A protein surface that mixes nonpolar side chains with charged ones poses a double problem. A binder must fit the nonpolar groups closely enough to displace water, yet it must leave each nearby charge either solvated or suitably paired. The site considered here, on the IIB component of a bacterial phosphotransferase system (PTS), was a surface of this kind, formed mainly by helices and adjoining loops.

The target had the sequence: MIVFLRVDHRLLHGQVAFSWTQYVGADCILIANDSVPNDDLRKTTIKMAKPPAVKLVIKNIDDSIEAIKSGVTDKYKLFIVVESVADAYRLARELPEIKSINLGGTKVREGSQNIAKAINLLADEMTQLRELAAGGVEIEIRLVPNDRKQLFA

The starting design, a helical minibinder of 63 residues, had the sequence: NKKEANARDPLFQEAQRSHNRWFAAKLSGRPAAEPRRANVDAAKKVMRARGHTNEQTIHRVFQ

Backbone model:
């Protein structure tokens, strides 16, 4: 069952892997990303950052959706990490059990607007998030678990 | 195959162990600068052994 969905442009790195995984009580981390399964450098880096006693799975977005819909992940406390708002939106549209999305970090890009510390969004990303929020999905901003939750509206 | 190869790769195993030591120190409030440096060094060895030798790319990964 999905316990947390985080957007982080660096995907999984040590501080995220250890602090967030422990905080949300996850026993399985799913890295859902269309390029990492075929990127040996990023994939190896992510695998070296895996916490002990936690399963790590790396799949593209469509295979991630299929795995979750099939029920093979239901036995886990599943922490999902995606690189972008667009990927979180793809998941949330297909998986109605996603009730909350954490914005952990997005890059500064041409045309992006700084919404909060480390959160920079394009206009179409803000539209996607507002659509999800209108559908009842919580959109929250925290870099680390001890931060006060800030809501995006 | 890569899961089995990683389990038998002493460099990969040391990179994971050093990463775990680094974050054990960090989460317990102990000094973590030396464990971090040891992990970065161990992880770079894995990358180089697997053919990732572009130093700018490696540096970017480990900041």
């Amino acid at each position: 069952m999905i316990v947390f969905l985080r957007v982080d442009h660096r995907l999984l790195h040590g501080q995220v892997a250890f602090s967030w995984t422990q905080y949300v009580g996850a026993d399985c981390i799913l890295i859902a990303n269309d390029s990492v399964p075929n990127d040996d450098l990023r994939k190896t880096t992510i695998k070296m950052a895996k916490p002990p006693a936690v399963k790590l799975v790396i799949k593209n977005i469509d295979d991630s959706i299929e795995a979750i819909k099939s029920g093979v992940t239901d036995k886990y406390k599943l922490f999902i990490v995606v690189e972008s708002v667009a990927d979180a939106y793809r998941l949330a549209r297909e998986l109605p059990e996603i009730k909350s999305i954490n914005l952990g970090g997005t890059k500064v890009r041409e045309g992006s607007q700084n919404i909060a510390k480390a959160i920079n969004l394009l206009a179409d990303e803000m539209t996607q998030l507002r659509e999800l929020a209108a559908g009842g999905v919580e959109i929250e901003i925290r870099l680390v678990p001890n931060d006060r939750k800030q809501l995006f509206a | 195959n890569k899961k089995e190869a990683n389990a038998r790769d002493p460099l990969f195993q040391e990179a994971q162990r050093s990463h775990n030591r680094w974050f054990a120190a960090k989460l317990s409030g102990r000094p973590a600068a030396e464990p971090r440096r040891a992990n970065v060094d161990a992880a770079k060895k894995v990358m180089r052994a697997r053919g990732h030798t572009n130093e700018q790319t490696i540096h970017r990964v480990f900041q």

In the starting model, the binder's second helix ran past target residues K47 and M48 toward F18, while its third and fourth helices lay against target L41 and T45. Each step below made one or two substitutions in the parent, meaning the best design up to that point. Every gain, loss or absence of effect described here was estimated by computation rather than measured, as was every structure.

Step 1 made the substitution F12S in helix 2, and predicted affinity fell sharply. The phenylalanine ring had rested against target K47 and M48, where it could cover both the methionine and the hydrocarbon stem of the lysine. With serine, the binder could not be placed on the target with confidence. A small hydroxyl-bearing side chain probably could not replace that nonpolar cover.

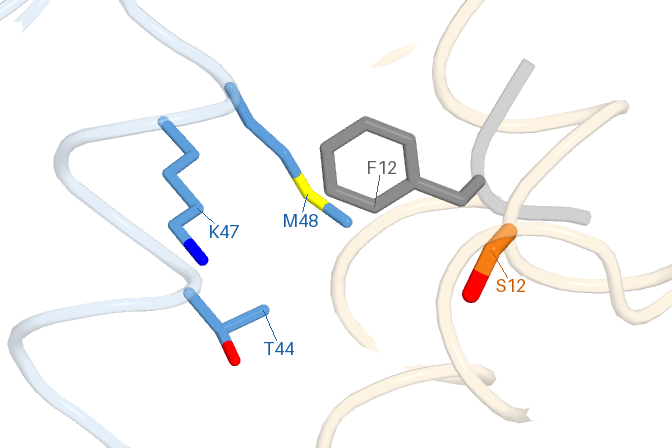
The F12S substitution beside target T44, K47 and M48, with the old side chain in gray, the new one in orange and target residues in blue. The close-ups each come from a single predicted structure, whose polar contacts are dashed; the discussion ignores those that don't recur across predictions.

Step 2 combined K2R in helix 1 with F23N in helix 2, and the variant scored below the parent. Binder K2 had formed a salt bridge with target D40, whereas arginine only grazed D40 and K47. N23 kept the contact with target F18 but lost that with G14, and binder H19 also parted from F18. Either substitution could have been responsible for the decline.

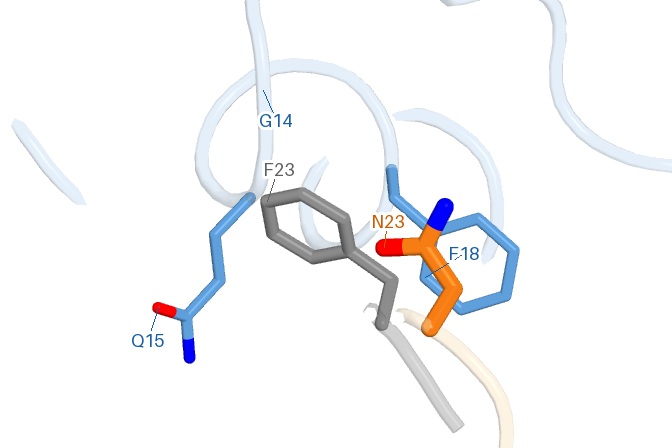
The F23N substitution with target G14, Q15 and F18.

In step 3, N20D in helix 2 was predicted to destabilize the complex. The asparagine had lain against P52 in a target loop, and the variant gave no reliable bound arrangement. Since aspartate is nearly the same shape as asparagine, the likely cause was its charge, which is costly to remove from water, or the loss of the amide hydrogen-bond donor.

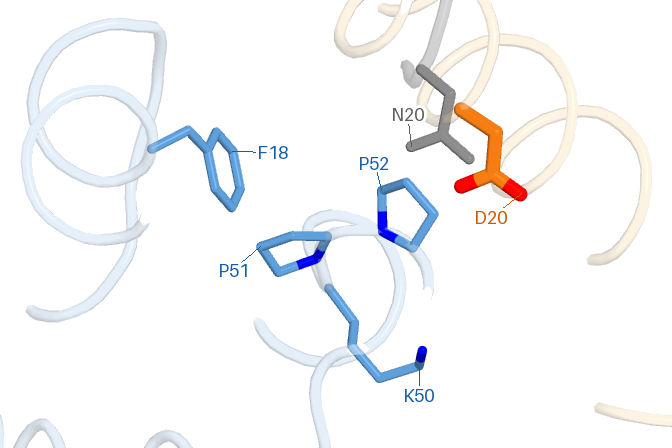
The N20D substitution with target F18, K50, P51 and P52.

Step 4 introduced A15Y, also in helix 2, and the design scored far below the parent. The alanine methyl group had sat directly against target M48, which binder F12, Q16, A43 and V46 also surrounded. No dependable model of the complex emerged with tyrosine. Presumably the ring needed space that the target methionine already occupied.

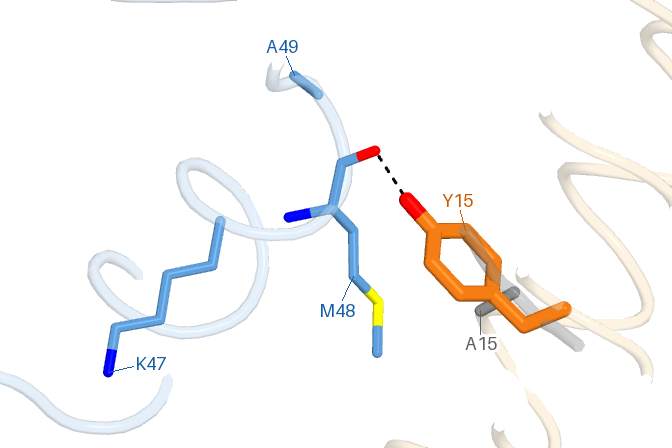
The A15Y substitution near target K47, M48 and A49.

With Q16D in step 5, the design was predicted to bind much worse. From helix 2, the glutamine had formed a hydrogen bond to the backbone of target K47 while leaning on M48. Aspartate is shorter by a methylene group and, when ionized, has no side-chain hydrogen to donate. Either difference might explain why the variant found no well-defined position on the target.

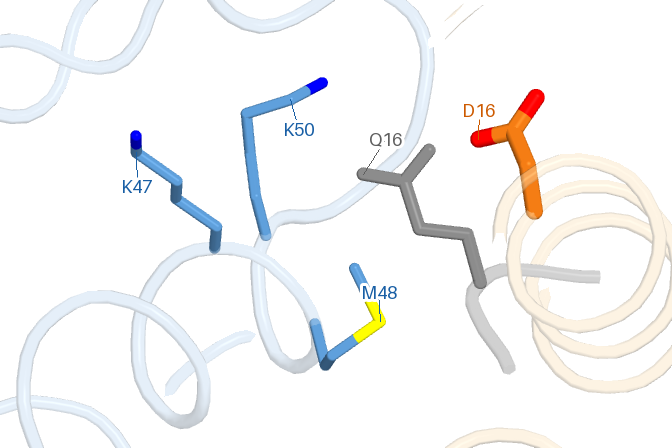
The Q16D substitution with target K47, M48 and K50.

Step 6 reversed a charge in helix 1 with K2E, and predicted affinity fell. The lysine had paired with target D40 while lying near the like charge of K43. Glutamate instead formed salt bridges with target K43 and K47 and lay near the like charge of D40. Elsewhere, binder H19 gained hydrogen bonds to the target backbone at A49 and K50, and binder W22 met target F18. Repulsion from D40 may have mattered, but the contacts alone did not explain the loss.

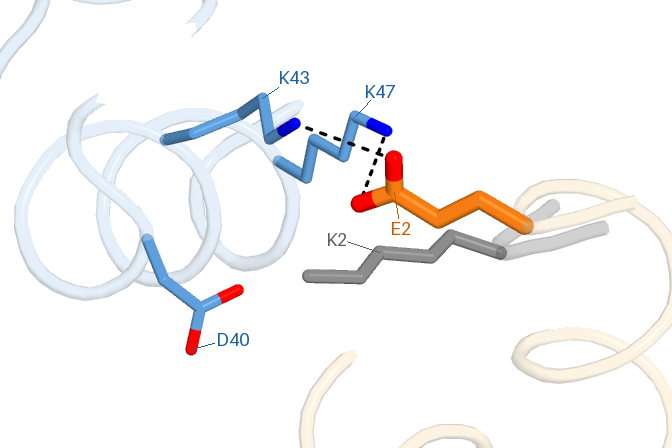
The K2E substitution among target D40, K43 and K47.

In step 7, the helix 2 substitution L27I scored below the parent. Leucine had pressed against target F18, whereas isoleucine left that ring and merely brushed target Q22. The two side chains are isomers, but isoleucine branches nearer the backbone, which may have altered its reach. New contacts elsewhere, including a hydrogen bond from the backbone of binder V61 to target R10, did not compensate.

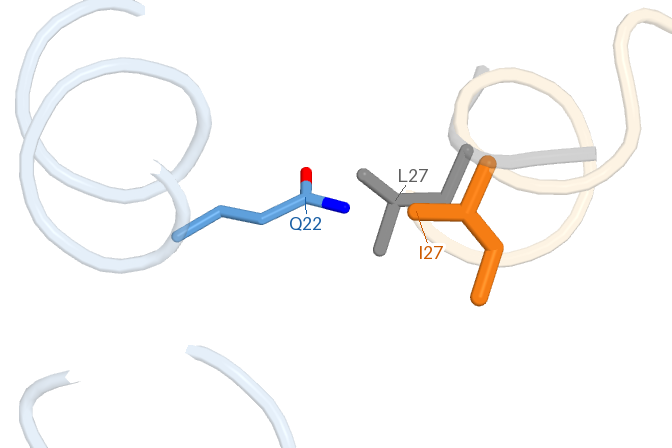
The L27I substitution with target Q22, the old binder being superimposed on the new pose.

Step 8 paired A15L with F23L and was predicted to destabilize the complex severely. The original residues had touched target M48 and the G14 and F18 patch, respectively, but the variant's placement was too uncertain to assign new contacts. Crowding at position 15 would agree with the A15Y result, although neither leucine was tested alone.

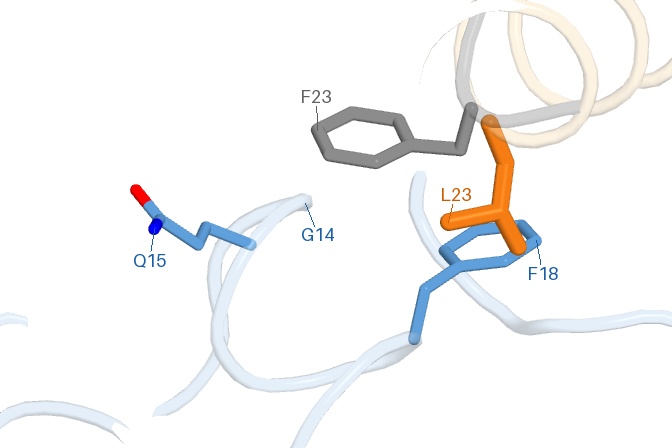
The F23L substitution with target G14, Q15 and F18, the variant being superimposed on the earlier design's pose.

Step 9 tested Q16T, and predicted affinity fell steeply, leaving no trustworthy bound model. Threonine is neutral, so negative charge could not account for the losses with both this residue and aspartate. Their shared shortness suggested that glutamine's length was needed to reach the backbone of target K47 while covering M48.

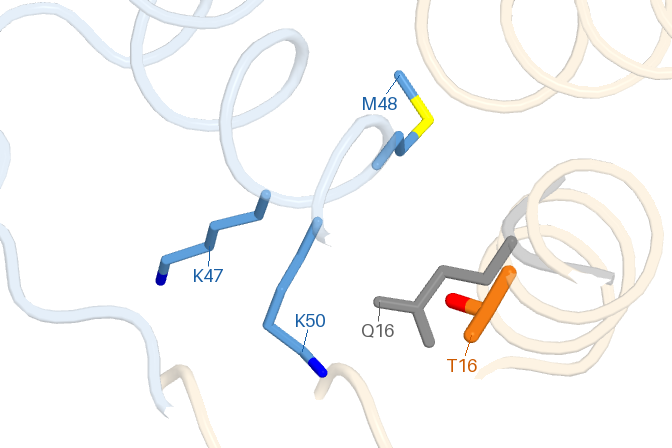
The Q16T substitution beside target K47, M48 and K50.

In step 10, F23M was made in the still unchanged starting design, and predicted affinity rose. Methionine preserved phenylalanine's contacts with target G14 and F18 and extended them to Q15. Its flexible, unbranched chain may have followed this surface more closely than a rigid ring could, while remaining nonpolar. This variant became the parent.

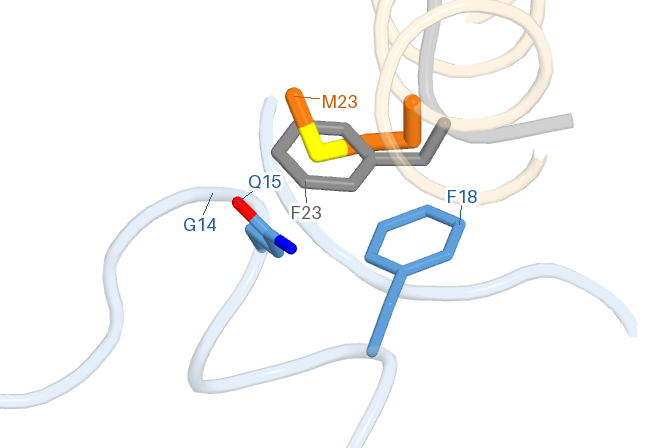
The F23M substitution with target G14, Q15 and F18.

Step 11 added H19W in helix 2, and the result scored far below the new parent. Histidine had fitted against target F18 and A49, near the middle of the helix's binding face. With tryptophan, no convincing complex was obtained, probably because the fused rings were too large for the space between the proteins.

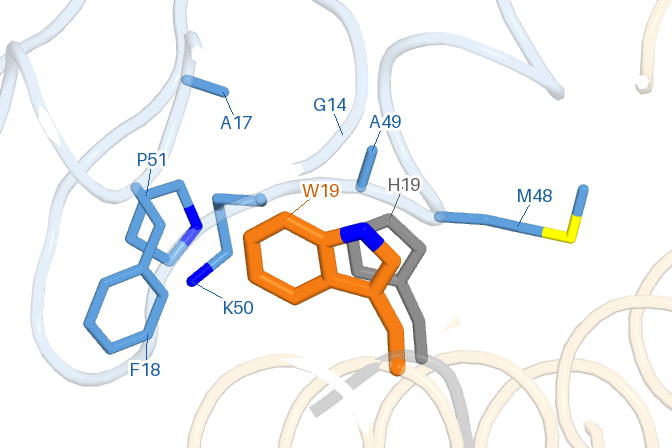
The H19W substitution amid target G14, A17, F18, M48, A49, K50 and P51.

Step 12 placed leucine at the same position, H19L, and this design was predicted to bind worse. Leucine still touched target F18 and A49, and binder N20 settled against target P52. However, binder Q16, L27 and V61 lost their packing against target M48, F18 and L41, respectively. Such scattered losses suggested that replacing the flat, polar ring had shifted the seating of the whole binder.

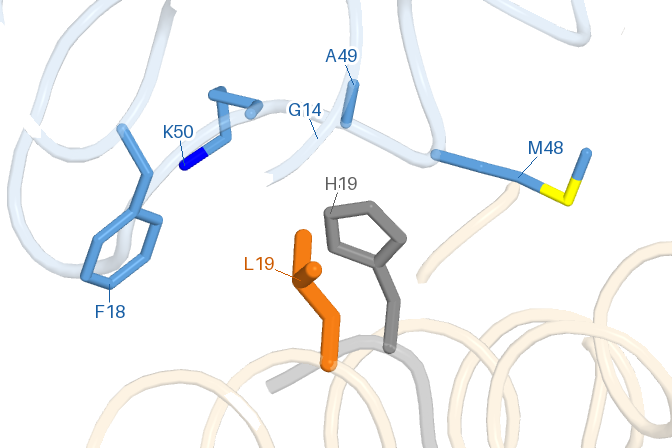
The H19L substitution with target G14, F18, M48, A49 and K50.

Step 13 repeated Q16D, now in the parent carrying M23, and predicted affinity again fell greatly. In this parent, too, glutamine had bonded to the backbone of target K47 and covered M48, and aspartate again left the binding mode unresolved. The methionine two turns along the helix had evidently not made glutamine dispensable.

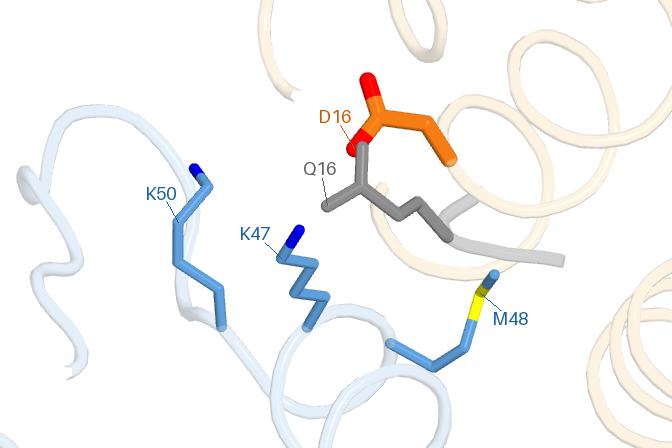
The Q16D substitution shown against target K47, M48 and K50.

In step 14, N20T was predicted to stabilize the complex. In the M23 parent, the asparagine had only skimmed target F18, K50 and P52. Threonine made a definite contact with P52, although binder L27 lost its packing on target F18. Unlike aspartate, threonine is uncharged and offers a methyl group, which plausibly suited the proline ring. The substitution was carried forward.

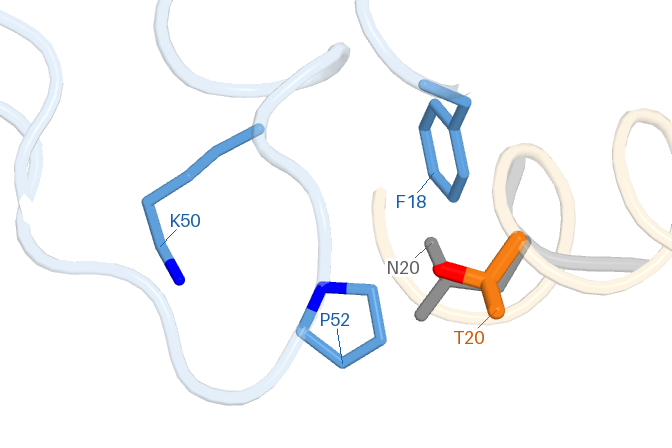
The N20T substitution near target F18, K50 and P52.

Step 15 introduced N39Y in helix 3, and the variant scored above the parent. Asparagine had made no persistent contact with the target, and tyrosine only just reached target T45 and M48. Meanwhile, binder M47 drew away from target T44. The ring may have sheltered the edge of the interface, but such light contacts did not clearly explain the gain. Y39 joined M23 and T20 in the parent.

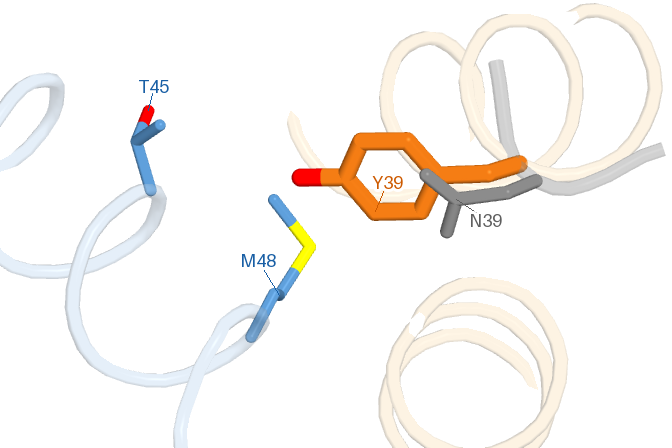
The N39Y substitution with target T45 and M48.

Step 16 combined K26A in helix 2 with V61H in helix 4, and predicted affinity rose. Alanine gave up the lysine's hydrogen bond to target Q15 but stayed in contact with that residue. Where valine had lain against target L41 and T45, histidine lay against L41 and R42 and formed a hydrogen bond to T45. Binder M47 also regained target T44. A ring able both to pack and to bond seemed suited to this mixed surface, but the effects of the two substitutions were not separated. Both were retained.

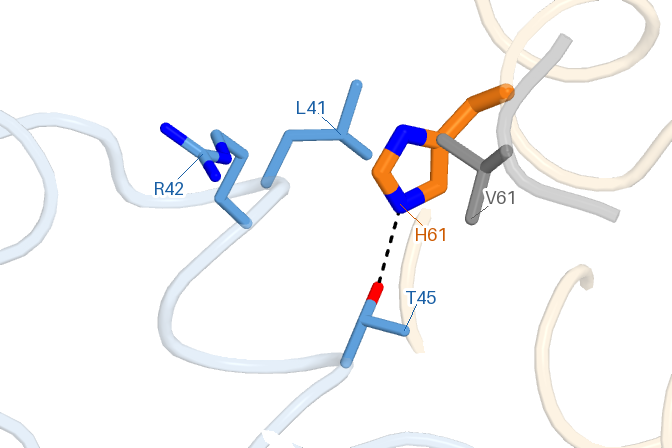
The V61H substitution beside target L41, R42 and T45.

Step 17 joined K3Y in helix 1 with H19V in helix 2, and the pair scored below the parent. Tyrosine removed a positive charge from the vicinity of target K55 but made only glancing contact with target K50. Valine kept histidine's contact with target F18 and lost that with A49. A penalty at position 19 would match the other replacements there, although K3Y may also have contributed.

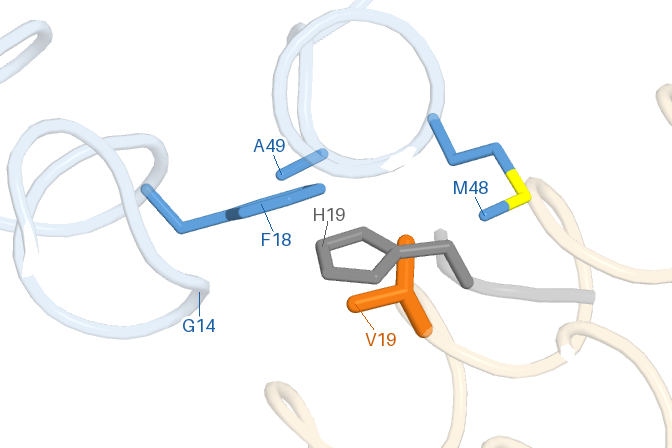
The H19V substitution with target G14, F18, M48 and A49.

The best design overall was therefore the product of step 16, which carried N20T, F23M, K26A, N39Y and V61H and was predicted to bind far better than the starting design. Its interface was modelled with confidence, and in that model binder L27 lay against target Q15 and F18.

Its sequence was: NKKEANARDPLFQEAQRSHTRWMAAALSGRPAAEPRRAYVDAAKKVMRARGHTNEQTIHRHFQ

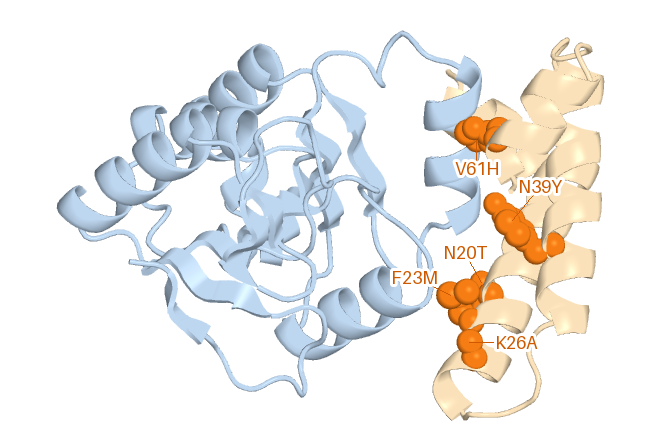
The whole final complex, with the target in pale blue, the binder in pale orange and the side chains that differ from the start as orange spheres.

Taken together, the predictions favored a binder that enclosed target M48, using a large nonpolar residue at position 12, a small one at 15, and a glutamine at 16 long enough to bond to the target backbone. Binder A43, V46 and M47 extended this packing and H52 bonded to target D40, though none of these was varied. Around target F18 and P52, the preferred binder residues were histidine at 19, a small neutral threonine at 20, a flexible methionine at 23 and leucine at 27. At the margins, the predictions favored lysine at 2 facing target D40, tyrosine at 39 and, as a pair, alanine at 26 with a hydrogen-bonding histidine at 61. They argued against added bulk at 15, tryptophan or aliphatic residues at 19, short side chains at 12 and 16, and negative charge at 2, 16 or 20.